The binder covers a patch of the bacterial small ribosomal subunit protein uS8 where a few strands meet loops rich in charged side chains. It is a 66-residue minibinder that lays two helices against this surface. All structures and binding effects described here come from computational prediction, not from laboratory measurement.

Target sequence: MVTDPIADFLTRLQNAFKADKESVEILNSAITRAIADVLLREGYIGESSKDKKGSTFTVALSYKSGRPTIVGAKRISKPSRRVYLGVRDIKPVKSGHGLLVLSTPDGIMTGKEARQKHTGGEVLFEIW

Starting binder: HIHLSKAEREILIPILDRIADILRRILVRAQRSGGDPRVQRILIRIIRILRRILIRLVEQLEREED

Modelled complex:
């Protein structure tokens, strides 16, 4: 049983990159599919399977010049302790490298997108 | 002994990156359709070969930048 499907997603991605894999299976849920969509449009992963049935879906990993696109991840808001930021508190990730992902009333989006839409939200995780 | 110029390596890297991405897309489709696992293993091997070539090309460019 997975108590934090977001943390599980991040762990599976990191492990797959470390193992030099080309794809990874992710637990299938509305939240993991939404996160996969964000990571795809930001260039951190490739296309996923379109099958909304089943317990998992398959995500293509992305490499740039042969090197992993994701080298680290940090789960920020957890079920045991939620973390929210207002729009003014959303800061760029480490010198403009990497990506912050939030859950907002308008959906799952990046910190940059949330600032552009003038919305805060729950800070899900950071990747780099 | 094959020799590639700096300019040839710079042109080739994005092409090979794109090819690897296309093959990964095909691999994911095959994995979900329940296709022949031998085909899947061959695709994985080809993609890994491309990544090794990419890494060597990038390392050669980085050494020349020093």
């Amino acid at each position: 049983m997975v108590t934090d499907p977001i943390a599980d997603f991040l762990t599976r991605l990191q492990n797959a990159f470390k193992a030099d894999k080309e794809s990874v299976e992710i637990l299938n849920s509305a939240i993991t599919r939404a996160i996969a969509d964000v990571l795809l449009r930001e260039g951190y992963i490739g296309e996923s399977s379109k099958d909304k049935k089943g317990s998992t879906f398959t995500v293509a990993l992305s490499y740039k010049s042969g090197r992993p696109t994701i080298v680290g991840a940090k789960r920020i808001s957890k079920p045991s302790r939620r973390v929210y930021l207002g729009v003014r508190d959303i800061k760029p990730v480490k010198s403009g490298h990497g990506l912050l992902v939030l859950s907002t009333p308008d959906g799952i989006m990046t910190g940059k997108e949330a600032r552009q839409k003038h919305t805060g939200g729950e800070v899900l995780f950071e990747i780099w | 002994h094959i020799h590639l110029s700096k300019a040839e390596r710079e042109i080739l890297i994005p092409i090979l990156d794109r090819i690897a991405d296309i093959l990964r897309r095909i691999l994911v489709r095959a994995q979900r359709s329940g296709g022949d696992p031998r085909v899947q293993r061959i695709l994985i091997r080809i993609i890994r070969i491309l990544r090794r070539i990419l890494i060597r090309l990038v390392e050669q460019l980085e050494r020349e930048e020093d």

Each variant is made from, and compared with, the reference, meaning the best design so far. Edited residues always belong to the binder.

The first variant combines R48->K and I55->R on helix 2. R48 hydrogen-bonds to the backbone of target D20, and I55 rests against target G66. I'd call the pair about neutral for predicted binding, so the starting design stays the reference. K48 only grazes target D20 and E22, while R55 forms a salt bridge with D20 and a hydrogen bond to the G66 backbone. These gains may offset contacts lost at position 48 and along helix 1.

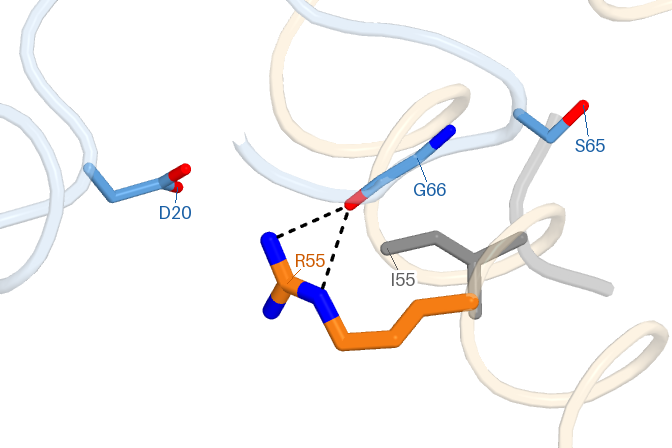
I55->R beside target D20, S65 and G66, with the old side chain gray, the new one orange and target residues blue. Each close-up shows one of several predicted models, with close polar atoms joined by dashes; a bond that most other predictions lack is treated as absent in the text.

Q31->N and R51->F change one residue on each helix. Q31 hydrogen-bonds to target S23, while R51 forms salt bridges with target D20 and E22 and lies against Y63 and G66. This set of substitutions is predicted to underperform the reference. No reliable bound arrangement emerges. Phenylalanine cannot pair with the two acids, and asparagine may fall short of S23.

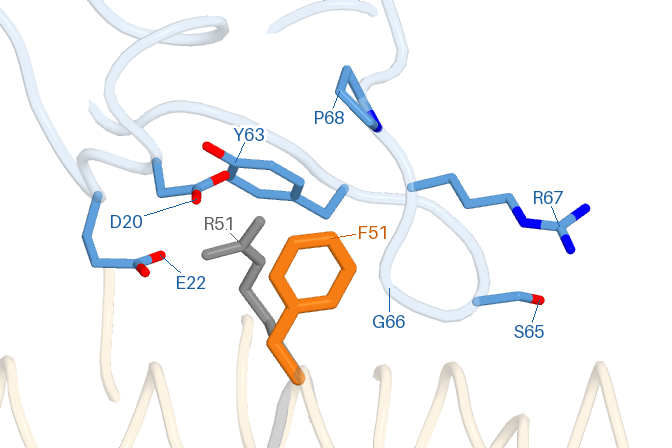
R51->F laid onto the reference pose, near target D20, E22, Y63 and G66.

V28->L and R32->Q sit on helix 1. Both original residues touch target S49 and T58; V28 also meets target A60, and R32 pairs with target D51. In this variant, modelled recognition of the target is about equal to that of the reference, which stays. L28 trades A60 for target E47 and S48, and Q32 keeps only S49, suggesting that this area tolerates modest repacking.

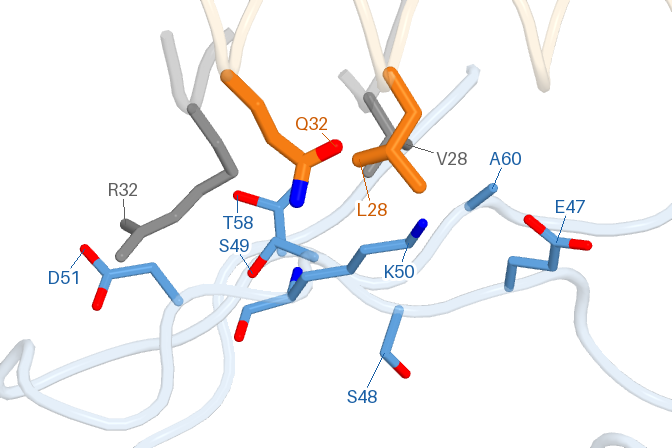
V28->L and R32->Q with target E47, S49, D51, T58 and A60.

R24->K and R32->S replace two helix 1 arginines. R24 lies against target E22 and Y63 and forms a salt bridge with E22, as R32 does with target D51. The pair seems to hurt predicted binding and is dropped. The binder's placement becomes uncertain. Lysine keeps the charge but lacks arginine's broad hydrogen-bonding tip, and serine gives up both charge and reach, so either could be responsible.

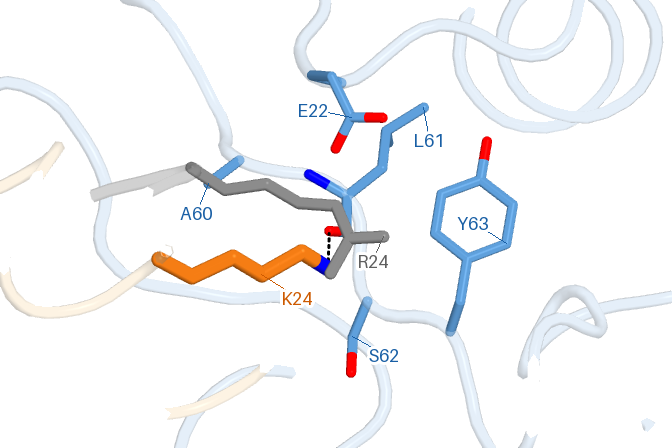
R24->K with target E22, L61 and Y63.

I47->R and I55->L alter helix 2 isoleucines that touch target E22 and G66, respectively. From what the model says, they likely diminish binding, and neither is kept. An arginine near E22 looks attractive on charge alone, but there is no dependable pose to explain the loss.

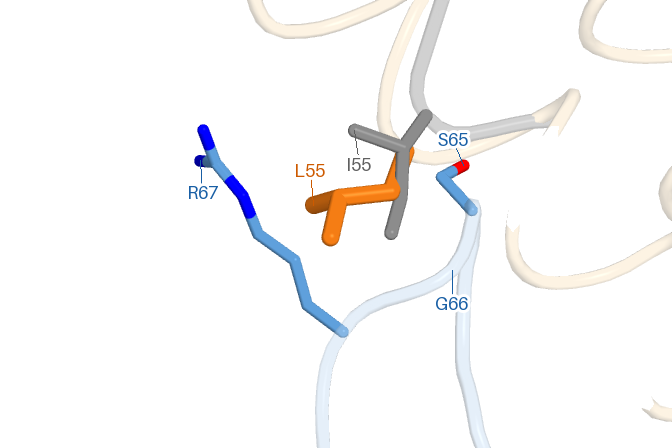
I55->L with target S65, G66 and R67.

R51->K shortens the residue bridging target D20 and E22, while L54->F enlarges one resting on target S65 and G66. Relative to the reference, these edits make a far poorer predicted binder and are discarded. The model cannot place the variant with confidence. Lysine may span the two acids less well, or the ring may crowd the target loop.

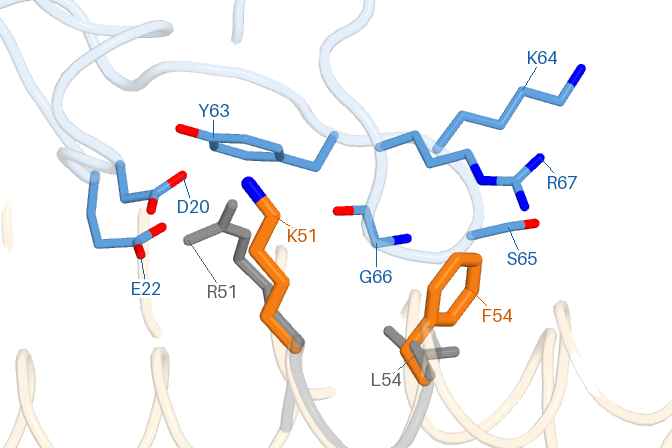
R51->K and L54->F laid onto the reference pose, near target D20, E22, S65 and G66.

I42->M comes with R48->K, both on helix 2. I42 has no lasting target contact, and R48 bonds to the backbone of target D20. I'd call this pair a predicted winner, and it becomes the reference. K48 keeps the backbone bond and adds a salt bridge with D20, while M42 stays off the target. Binder R51 gains a bond to the target G66 backbone and binder E59 pairs with target R67, though binder R25 loses its bridge to target E47. Lysine may suit D20 well here, but it brings no gain in the first variant, so neither edit earns sole credit.

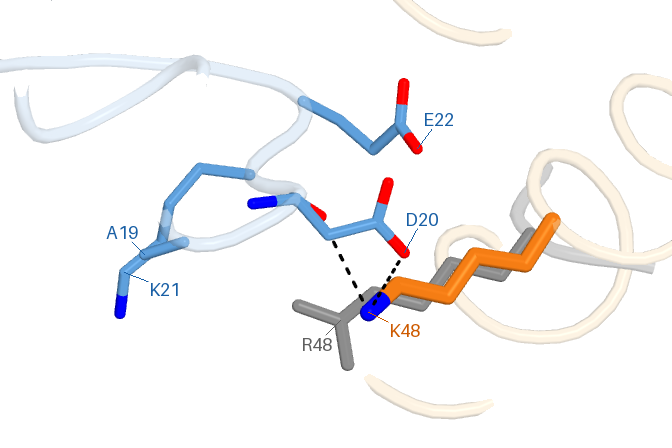
R48->K with target A19, D20, K21 and E22.

K48->H and R51->I replace the residues that pair with target D20 and, in the case of R51, E22 as well. The computed standing of this set is far below the reference, which is retained. No trustworthy pose is found, plausibly because the acidic loop loses two positively charged partners.

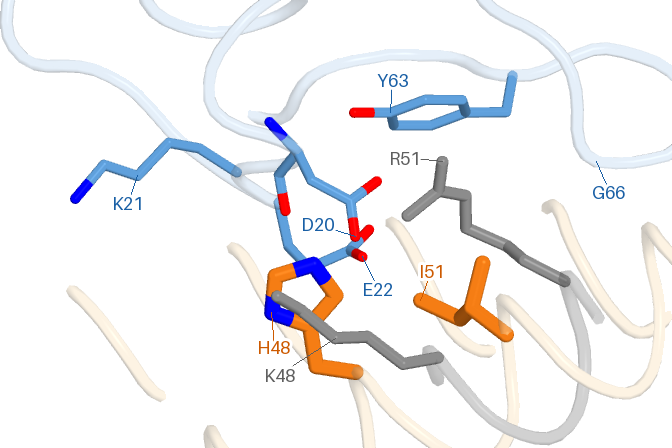
K48->H and R51->I laid onto the reference pose, near target D20, E22 and Y63.

K48->N alone changes the lysine that holds target D20 by both backbone and side chain. In this variant, predicted recognition is far poorer than in the reference, so K48 stays. The binding arrangement is unresolved. Since arginine and lysine both serve here, the position probably needs length and positive charge, which asparagine lacks.

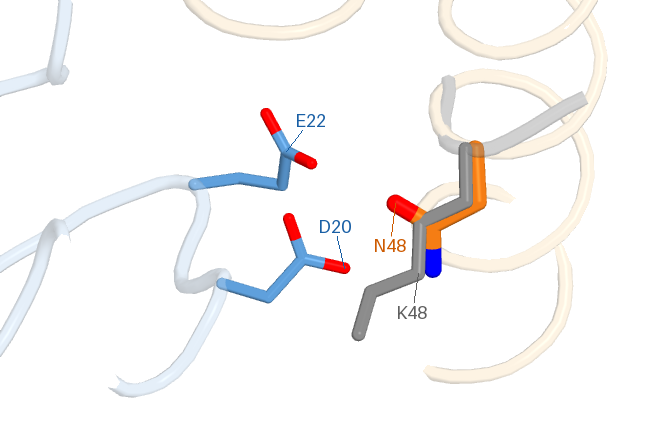
K48->N laid onto the reference pose, near target D20 and E22.

Q31->F and E62->F put rings where Q31 bonds to target S23 and where E62, late in helix 2, pairs with target R67. The edits seem to hurt modelled binding badly and are not kept. The model settles on no clear complex. Phenylalanine can make neither polar interaction, which may explain the loss, though the two effects cannot be separated.

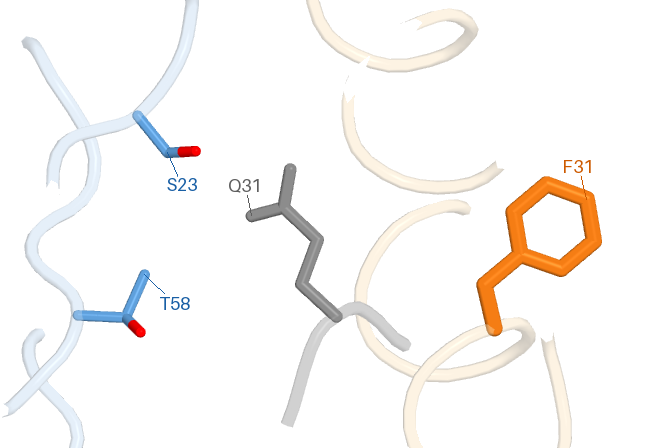
Q31->F laid onto the reference pose, near target S23 and T58.

L54->A trims the helix 2 leucine that touches target S65 and G66. From what the model says, it likely enhances binding, and it joins the reference. A54 still touches S65. Binder R24 gains a bond to the target L61 backbone, and binder R32 and K48 gain salt bridges with target E25 and E22, respectively, while binder E59 lets go of target R67. A small side chain may let the helices settle better against the loop, consistent with the poor showing of the variant containing F54.

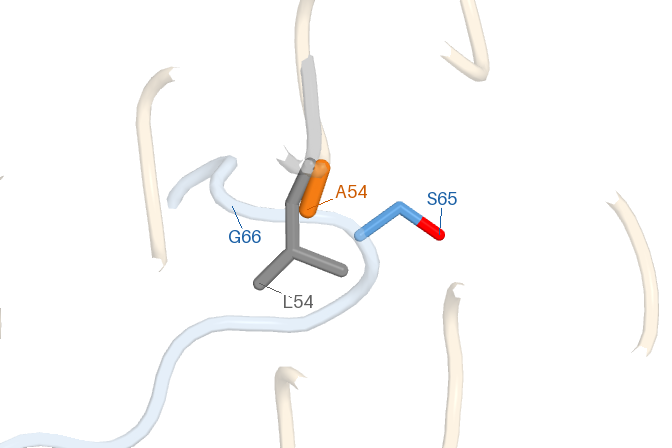
L54->A with target S65 and G66.

I55->R comes with D66->Q. I55 rests on target G66, whereas D66, the binder's last residue, has no steady contact. Relative to the reference, the pair makes a better predicted binder, and both edits are carried forward. R55 lies against G66 and hydrogen-bonds to its backbone, while binder R51 shifts its backbone bond from G66 to target D20. The recent links to target L61 and E25 disappear. Arginine may help by engaging glycine's exposed backbone, but given the neutral first variant, the gain could depend on the intervening edits or on Q66.

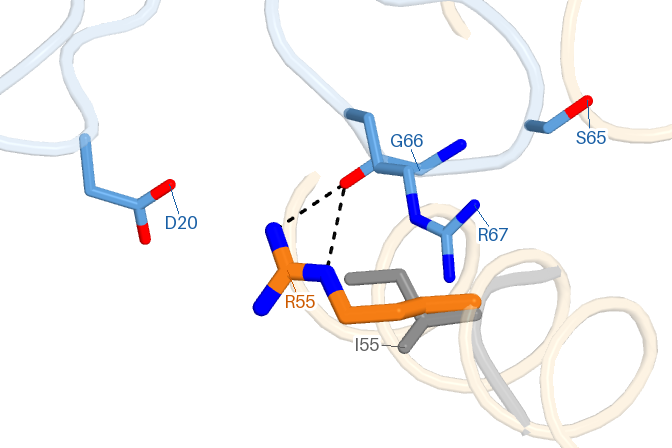
I55->R with target D20, S65, G66 and R67.

D17->E lengthens a helix 1 residue that touches target K64 and bonds to the target S65 backbone, and Q66->D restores the original, noncontacting tail residue. I'd call this a predicted loser by a wide margin, and the reference stands. E17 keeps the bond but leaves K64. Binder I13 and A54 come off S65, and binder R55 loses its bond to target G66. The longer acid may push the binder off this loop, although the tail's charge could also contribute.

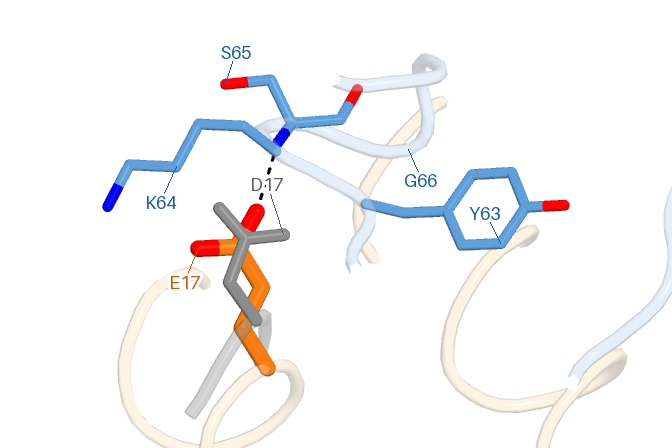
D17->E with target Y63, K64, S65 and G66.

V28->W and R51->Y introduce aromatics where V28 sits on target T58 and A60 and R51 bridges target D20 and E22. This set is computed to underperform the reference severely and is dropped. No convincing pose results. Tryptophan may be too bulky for a site that accepts leucine, and tyrosine cannot supply arginine's charge.

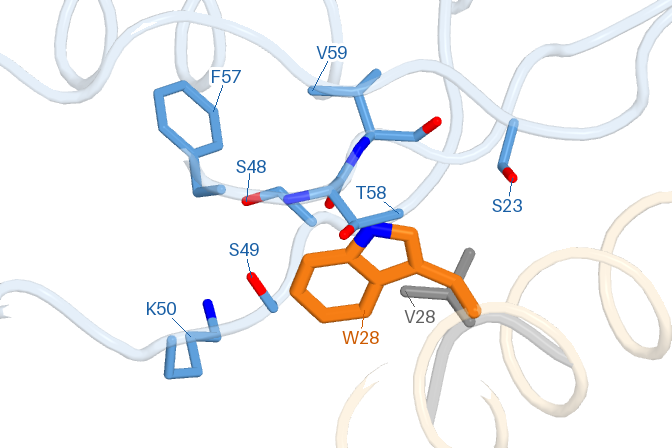
V28->W laid onto the reference pose, near target S23, S49 and T58.

D17->W alone replaces the aspartate that meets target K64 and S65. Expected recognition of the target is far poorer than in the reference, so D17 remains. The binder has no well-defined placement. Together with the E17 variant, this suggests that the loop prefers a short polar partner.

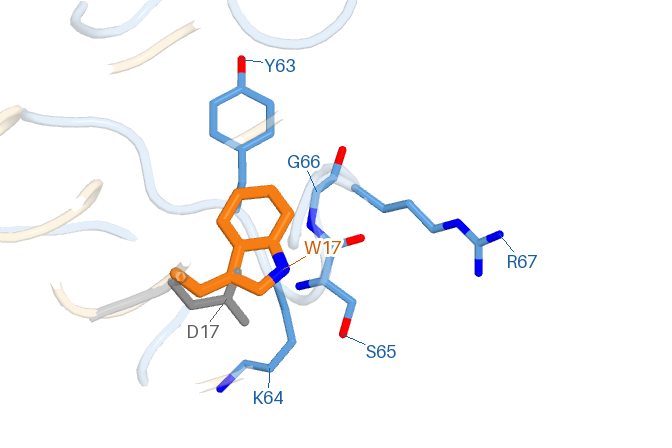
D17->W laid onto the reference pose, near target K64, S65 and G66.

A20->Q on helix 1 and E65->A on helix 2 change residues with no persistent target contact. They seem to matter little for predicted binding, and the reference is unchanged. Neither new residue engages the target. Binder R24 moves from target Y63 toward A60 and L61, and binder K48 loses its bridge to target D20, so gains and losses may roughly cancel.

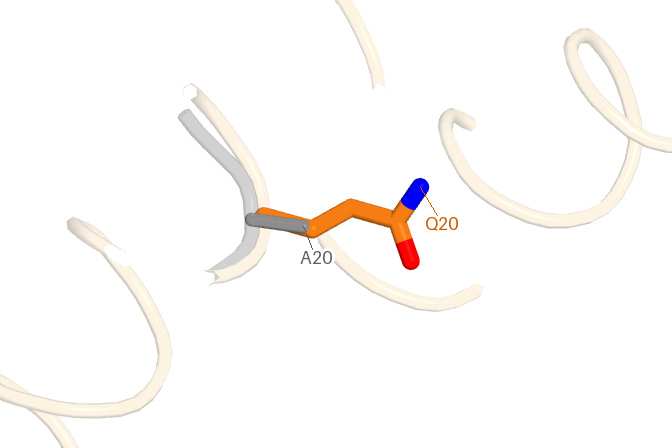
A20->Q, with no target residue close enough to be drawn.

The best design overall carries I42->M, R48->K, L54->A, I55->R and D66->Q, and it is predicted to bind far better than the starting design.

Final binder: HIHLSKAEREILIPILDRIADILRRILVRAQRSGGDPRVQRMLIRIIKILRRIARRLVEQLEREEQ

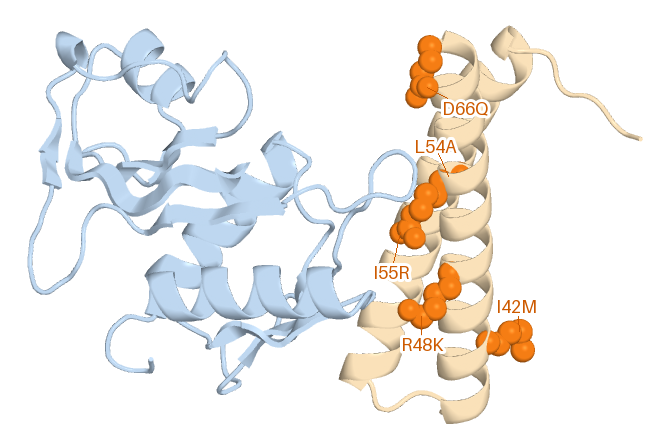
The whole final complex, with the target pale blue, the binder pale orange and side chains that differ from the start as orange spheres.

The predictions favor long, positive side chains facing target D20 and E22: arginine at binder positions 24 and 51, and lysine or arginine at 48. Every variant replacing R51 fares worse, although each also carries a second edit. Along the target loop from K64 to R67, they favor a short aspartate at binder position 17, a small residue such as alanine at 54 and, less certainly, arginine at 55 and glutamate at 62. Over the strands, binder position 28 accepts valine or leucine, Q31 supplies a hydrogen bond, and 32 accepts arginine or glutamine. The changes to avoid are removing positive charge opposite the acidic loop and adding aromatic bulk at the interface, since every variant with a new ring there is predicted to bind worse.